A methionine on one of the helices of the lumazine-binding protein from Flavobacterium was the busiest residue at this site, with binder side chains gathered around it and more methionines close by. The starting design was an 82-residue minibinder with four helices. All structures and outcomes here were computed, and none was measured.

Target sequence: MRKLFAMLAIMSITLFVSCGKESGPEGVAKSFIESTTKGDFDEAKKYCDETTGQMIGMAGGMMTPEQKAEAKKKDVKVEIISSDVKEDKAVVKYKVIAEGEDSAEKTMDLKKVDGDWKVTMNKEGKK

Starting binder sequence: GLTVEEYIDIFRDNDLDDIIDIFEKLGAAGGSEKLKAFLKLVKEYKEAEDEEAIEEAEEKLREFLEEVQKEKAKKKKKKKKQ

The two are predicted to dock like this:
């Protein structure tokens, strides 16, 4: 019954399938920043903790639907440069590319909430 | 939604630098003078260093948020009364 051992090995490779960029801190940070800069706040809230999501909702309430649509047309892109992951916390370095101009390099803090990476406003080592 | 005081607590208790930068880009891209004005007040509050400056910036921010909440309440009533 050697085929049973092969199936156990396949199940062990599930780590390999779970390594999608979209679920790691870099993918989550990228999705959050892209959604927010495009004014897609319902999407952005999926990638951040509750406090950050409340701030997103506040900012969205200060924009009209027309202003959100205008922001989306700007074709803002996010480039992930690197990340530093320590246990349940991560710092992702990125820059925003809009209209052929790059921003300065910035960081985004993330933490694990119930096993999922979420953008947070709390920086490690600050207070 | 949160109360005005709950939002003030969030601004006081958290590091907003990363989020403010993203919101500034959003406000510029969408042409939202209201979002820009809001972010200016948040930055003034976070950058205030003495007690008087902190209190003044906080009061300006509170007044801004109270007006935003009033506008939302008026729109909600108008919608329901049609």
């Amino acid at each position: 019954m050697r085929k049973l051992f092969a199936m156990l090995a396949i199940m062990s490779i599930t780590l390999f399938v779970s390594c999608g960029k979209e679920s790691g801190p870099e993918g989550v940070a990228k999705s959050f920043i892209e959604s927010t800069t495009k004014g897609d706040f319902d999407e952005a809230k999926k990638y951040c903790d509750e406090t950050t999501g409340q701030m997103i909702g506040m900012a969205g309430g200060m924009m009209t639907p027309e202003q959100k649509a205008e922001a989306k047309k700007k074709d803002v892109k996010v480039e992930i440069i690197s990340s530093d992951v320590k246990e349940d916390k991560a710092v992702v370095k990125y820059k925003v590319i809009a209209e052929g101009e790059d921003s300065a390099e910035k960081t985004m803090d993330l933490k694990k909430v119930d096993g999922d990476w979420k953008v947070t406003m709390n920086k490690e080592g600050k207070k | 939604g949160l109360t005005v005081e709950e939002y003030i607590d969030i601004f006081r208790d958290n590091d907003l630098d990363d989020i403010i930068d993203i919101f500034e880009k959003l406000g510029a891209a969408g042409g939202s003078e209201k979002l820009k004005a809001f972010l200016k007040l948040v930055k003034e509050y976070k950058e205030a260093e003495d007690e008087e400056a902190i209190e003044e910036a906080e009061e300006k921010l509170r007044e801004f948020l109270e007006e935003v909440q009033k506008e939302k309440a008026k729109k909600k009533k108008k919608k329901k009364k049609q």

That methionine was the target's Met62, surrounded by the binder's Lys34, Leu35, Phe38, Phe64 and Val68. The binder's helix 1 lay against target Met55 and Met58, while helix 2 ran past Ile33, Thr36 and Phe41. Each mutant was compared with the parent, the best design up to that point. Mutated residues always belong to the binder.

## Ala29 to Met

Changing Ala29 to Met left the ranking about level, and the parent stayed. Near the end of helix 2, the alanine had touched the target's Ala71 and Lys74. The long, flexible methionine made no lasting contact with the target, so its extra nonpolar surface apparently went unused.

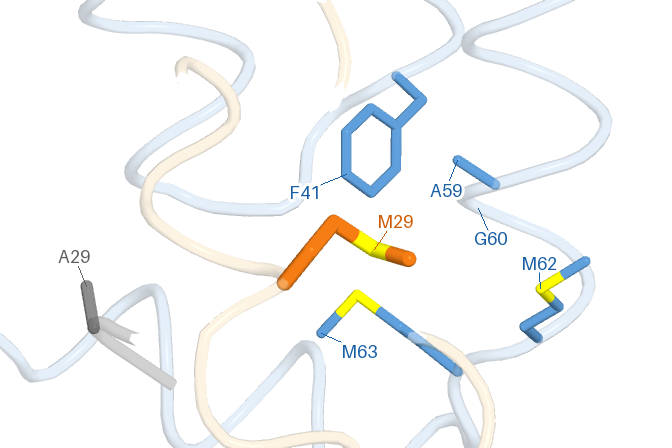
Ala29 to Met near target Phe41, Met62 and Met63, with the old binder overlaid on the new pose, the old side chain gray, the new one orange and target residues blue. In every panel, a dashed line is a polar contact in that particular model; a bond that most other predictions lack is treated as absent in the text.

## Ala29 to Leu

With Ala29 changed to Leu, the mutant was predicted to bind better and became the parent. Leucine kept the contacts with target Ala71 and Lys74, reached Thr37 and Val76, and formed a backbone hydrogen bond to Lys74. Its branched tip probably filled space that alanine left empty. Elsewhere, binder Asp18 gained a hydrogen bond to the backbone of target Asp109, while binder Asp15 lost its salt bridge to Lys126.

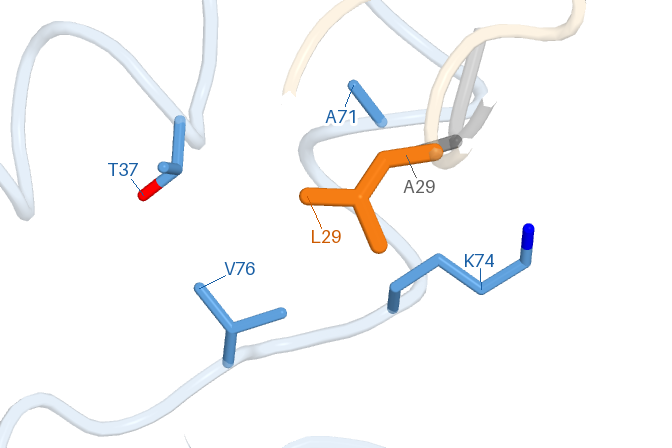
Ala29 to Leu among target Thr37, Ala71, Lys74 and Val76.

## Asp21 to Leu and Leu29 to Val

Combining Asp21 to Leu with Leu29 to Val ranked lower. Both sit on helix 2. Leu21 still touched the target's Lys106 but could not form the aspartate's salt bridge. The shorter Val29 lost target Thr37 and Val76, along with the hydrogen bond to Lys74. Either mutation could have been responsible.

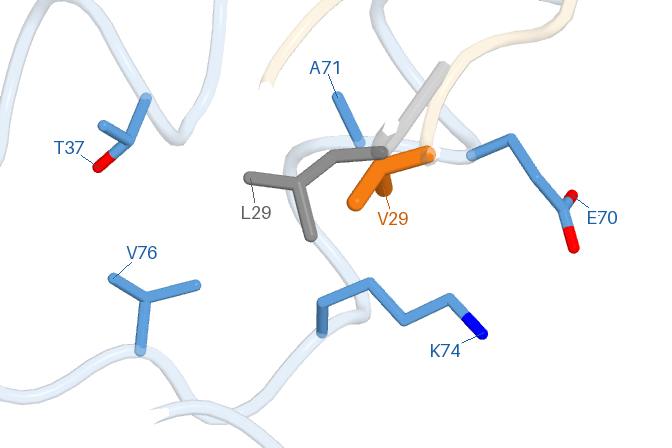
Leu29 to Val with target Thr37, Ala71, Lys74 and Val76.

## Leu26 to Pro

The Leu26 to Pro mutant was predicted to bind worse. Leucine had nestled among the target's Thr36, Thr37, Phe41 and Met63. The binder now settled differently, placing proline against Val96, Glu101 and Ser103. Proline lacks the backbone NH that a helix needs, so it may have disturbed helix 2 as well as vacating a nonpolar patch.

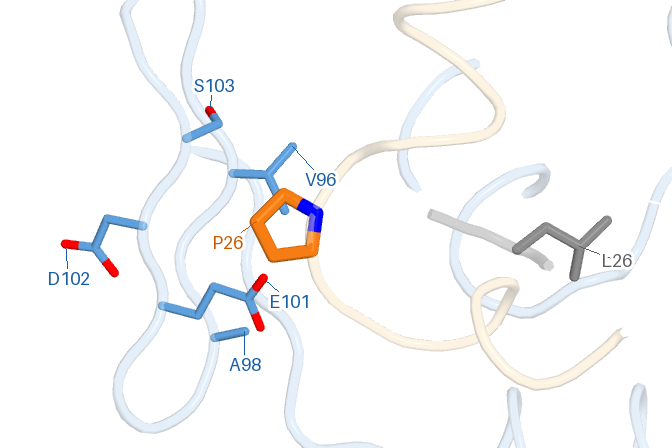
Leu26 to Pro near target Val96, Glu101 and Ser103, with the old binder overlaid on the new pose.

## Ser32 to Met and Phe64 to Ile

Ser32 to Met, paired with Phe64 to Ile, ranked far lower. From the loop after helix 2, serine had hydrogen-bonded to the backbone of target Met62. Its replacement touched Met63 and Gln67 but had no hydroxyl to offer. On helix 4, the smaller Ile64 only grazed Met62. Both mutations reduced contact with that methionine, though their costs could not be separated.

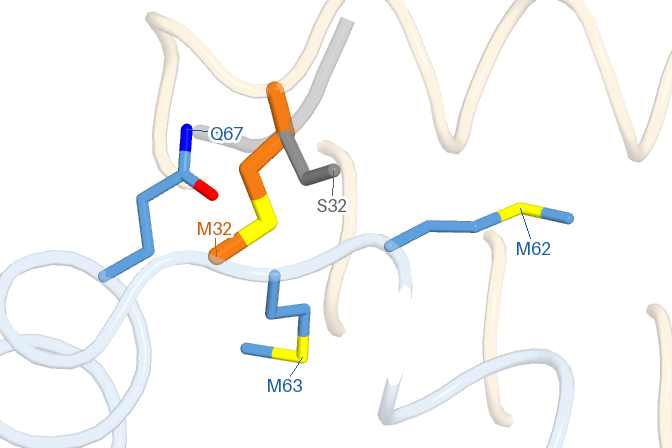
Ser32 to Met beside target Met62, Met63 and Gln67.

## Phe64 to Tyr

Predicted binding was worse for Phe64 to Tyr. The ring still met the target's Met62, but the binder moved. Its Asp15 lost a backbone hydrogen bond to target Met121, and its Asp21 came close to the similarly charged Asp109. The local contacts do not explain why an added hydroxyl had that effect.

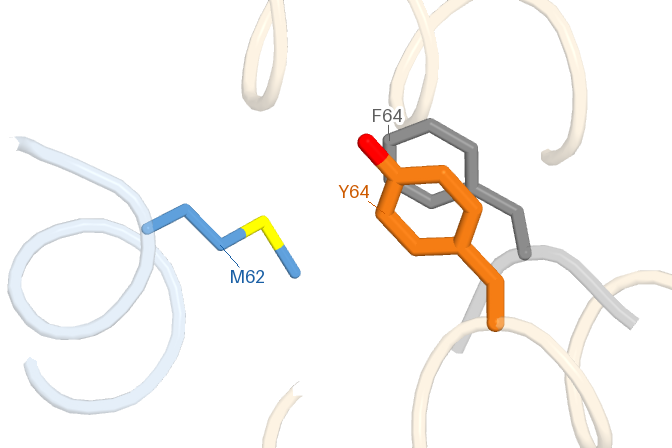
Phe64 to Tyr against target Met62.

## Asp13 to Glu and Gly30 to Ser

The mutant carrying Asp13 to Glu and Gly30 to Ser ranked higher, and both mutations were carried forward. On helix 1, Glu13 brushed the target's Lys126, where aspartate had made no regular contact. At the end of helix 2, Ser30 rested against target Gln67, replacing glycine's glancing contacts in that area. A longer acidic side chain near a lysine and a less flexible helix end could each have helped, but neither was tested alone.

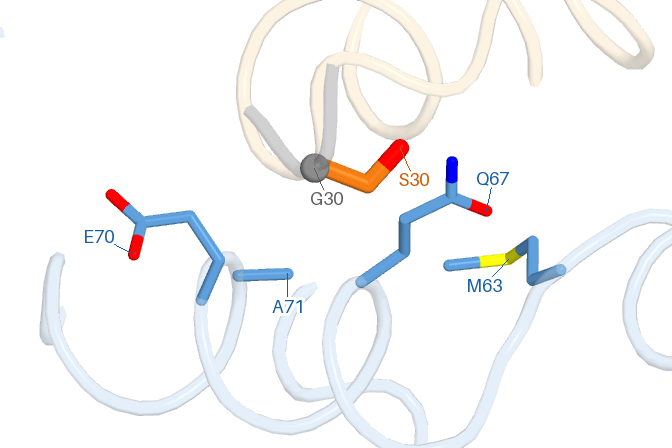
Gly30 to Ser near target Met63, Gln67, Glu70 and Ala71.

## Asp18 to Leu and Phe38 to Trp

Together, Asp18 to Leu and Phe38 to Trp were predicted to bind worse than the new parent. Leu18, on helix 2, kept contact with target Met108 and removed a negative charge near Asp109, but gave up the hydrogen bond to that residue's backbone. On helix 3, Trp38 touched target Met58 and Met62, as phenylalanine had. Binder Ile22 also lost its contacts with Ile33, Thr36 and Met108.

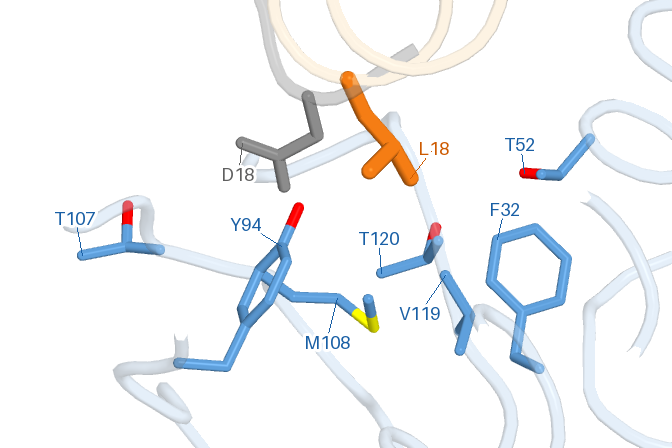
Asp18 to Leu near target Tyr94, Thr107 and Met108.

## Phe38 to Trp

On its own, Phe38 to Trp ranked far lower than the parent. Tryptophan again met target Met58 and Met62, yet binder Ile10 lost Thr51, Ile22 lost Ile33, and Asp18 lost its hydrogen bond to Asp109. The larger ring may have nudged the helices out of place. Since the previous double mutant fell less, Leu18 might have offset some of the cost.

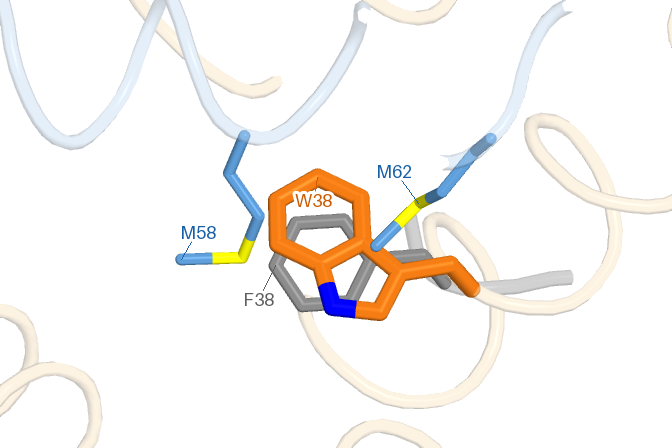
Phe38 to Trp against target Met58 and Met62.

## Ile22 to Glu and Lys34 to Met

Much worse binding was predicted for Ile22 to Glu with Lys34 to Met. Ile22, in the middle of helix 2, had lain against target Ile33, Thr36 and Met108. Glutamate lost Thr36 and gained a hydrogen bond to Tyr94, but put a charge in largely nonpolar surroundings, a plausible penalty. Met34, on helix 3, kept lysine's contact with target Met62, though it cannot be cleared of a role. Binder Leu29 also slipped away from Thr37 and Val76.

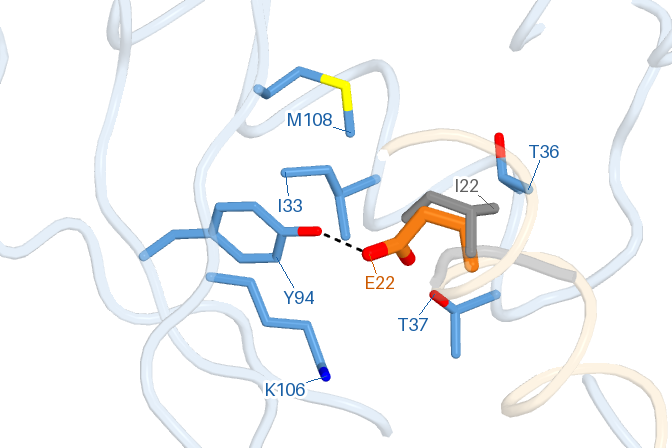
Ile22 to Glu among target Ile33, Thr36, Tyr94 and Met108.

## Val68 to Ala

Trimming Val68 to Ala lowered the ranking. This helix 4 valine had made only light contact with the target's Met62, and alanine did not hold even that. So small a loss hardly explains the result, although valine may also have supported the binder's own packing.

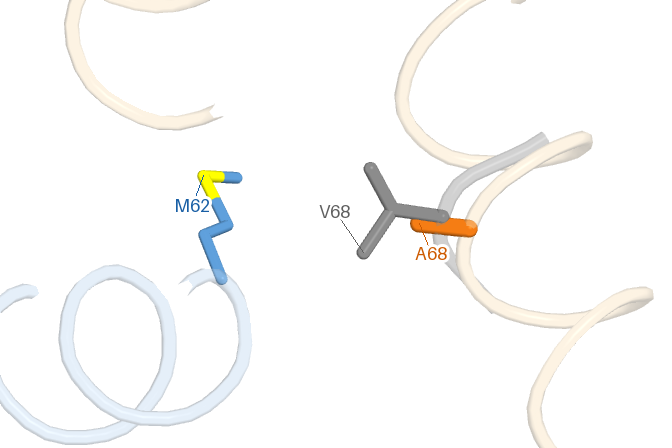
Val68 to Ala near target Met62.

## Ile19 to Leu

Ile19 to Leu was predicted to bind about as well as the parent and was not kept. Leucine retained target Met121 and added Thr52 and Met55, while binder Phe23, a turn further along helix 2, lost Met55. The gain and loss may have cancelled.

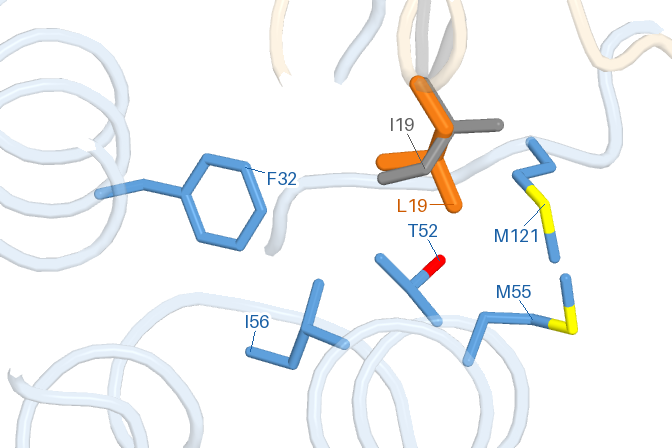
Ile19 to Leu with target Thr52, Met55 and Met121.

## Leu26 to His and Lys34 to Leu

Pairing Leu26 to His with Lys34 to Leu sent the ranking far lower. Histidine hydrogen-bonded to the backbone of target Thr36 and kept Thr37 and Met63, but lost Phe41. Leu34 still touched target Met62. A polar ring may have suited the patch around position 26 poorly, but the loss of the lysine could also have mattered.

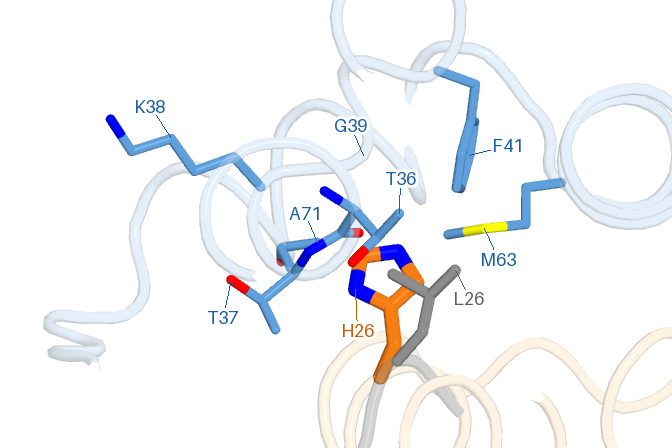
Leu26 to His among target Thr36, Thr37, Phe41 and Met63.

## Leu29 to Ser and Tyr45 to His

Leu29 to Ser plus Tyr45 to His was predicted to bind worse. Small, polar Ser29 kept target Ala71 and Lys74 but lost Thr37, Val76 and the backbone hydrogen bond. On helix 3, His45 did not maintain tyrosine's contact with the target's last residue, Lys127. Both losses may have contributed.

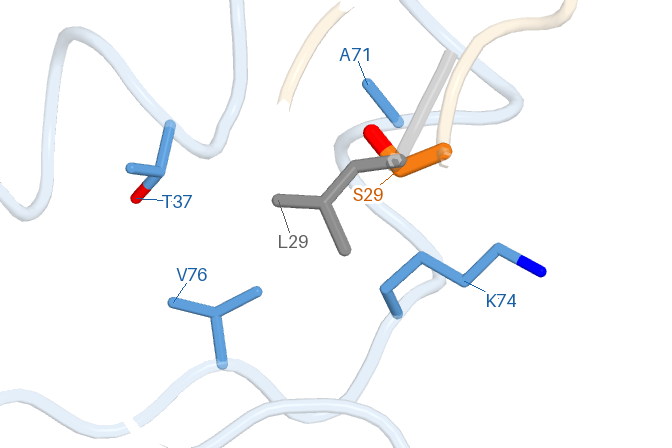
Leu29 to Ser with target Thr37, Ala71, Lys74 and Val76.

## Asp15 to Trp

The Asp15 to Trp mutant ranked far lower. In the loop between helices 1 and 2, aspartate had formed a salt bridge with target Lys123 and a backbone-to-backbone hydrogen bond with Met121. Tryptophan lost both and merely skimmed Met121, Glu124 and Lys126. This lysine-rich tail of the target seemed to prefer a small acidic partner.

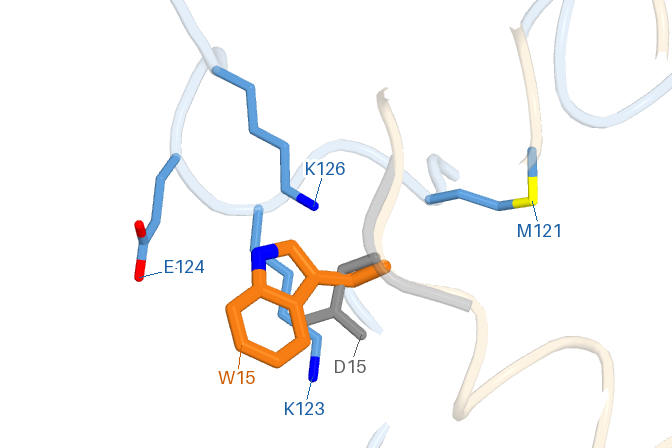
Asp15 to Trp near target Met121, Lys123, Glu124 and Lys126.

## Leu29 to Ala

Reverting Leu29 to Ala gave much worse predicted binding. Alanine reached only target Ala71 and Lys74, losing Thr37, Val76 and the hydrogen bond. Further back along helix 2, binder Asp18 and Ile22 lost contacts too, suggesting that leucine helped seat the whole helix.

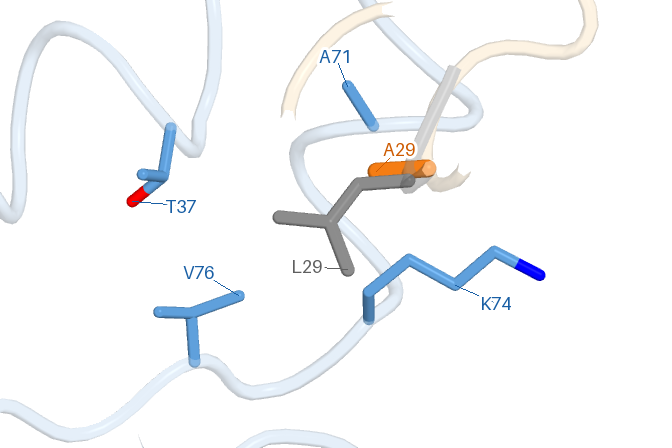
Leu29 to Ala with target Thr37, Ala71, Lys74 and Val76.

## What the predictions favored

The best design carried Asp13 to Glu, Ala29 to Leu and Gly30 to Ser. It ranked far higher than the starting design, and its interface was predicted with confidence.

Final binder sequence: GLTVEEYIDIFRENDLDDIIDIFEKLGALSGSEKLKAFLKLVKEYKEAEDEEAIEEAEEKLREFLEEVQKEKAKKKKKKKKQ

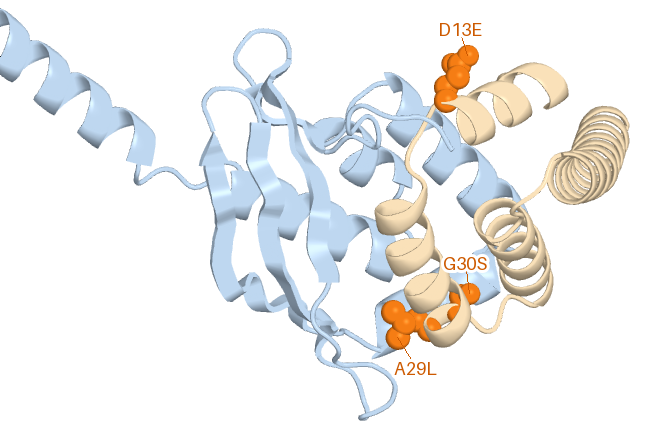
The final complex, with the target pale blue, the binder pale orange and the side chains that differ from the start as orange spheres.

The predictions favored a nonpolar face on binder helix 2. The clearest case was Leu29, which reached target Thr37 and Val76 where shorter side chains and methionine did not. Leu26 lay against target Phe41 and Met63, and Ile22 against Ile33 and Met108, while position 19 accepted either isoleucine or leucine. Around the target's Met62, the preferred set was phenylalanine at binder positions 38 and 64, valine at 68 and, less certainly, a hydrogen-bonding serine at 32.

At the polar edge, the models favored Asp15 facing target Lys123. Glu13 and Ser30 were supported only as a pair. The changes to avoid were larger rings at 38 and 64, proline at 26, tryptophan at 15, shorter side chains at 29 and 68 and, on the weaker evidence of double mutants, charged or polar residues at 22 and 26.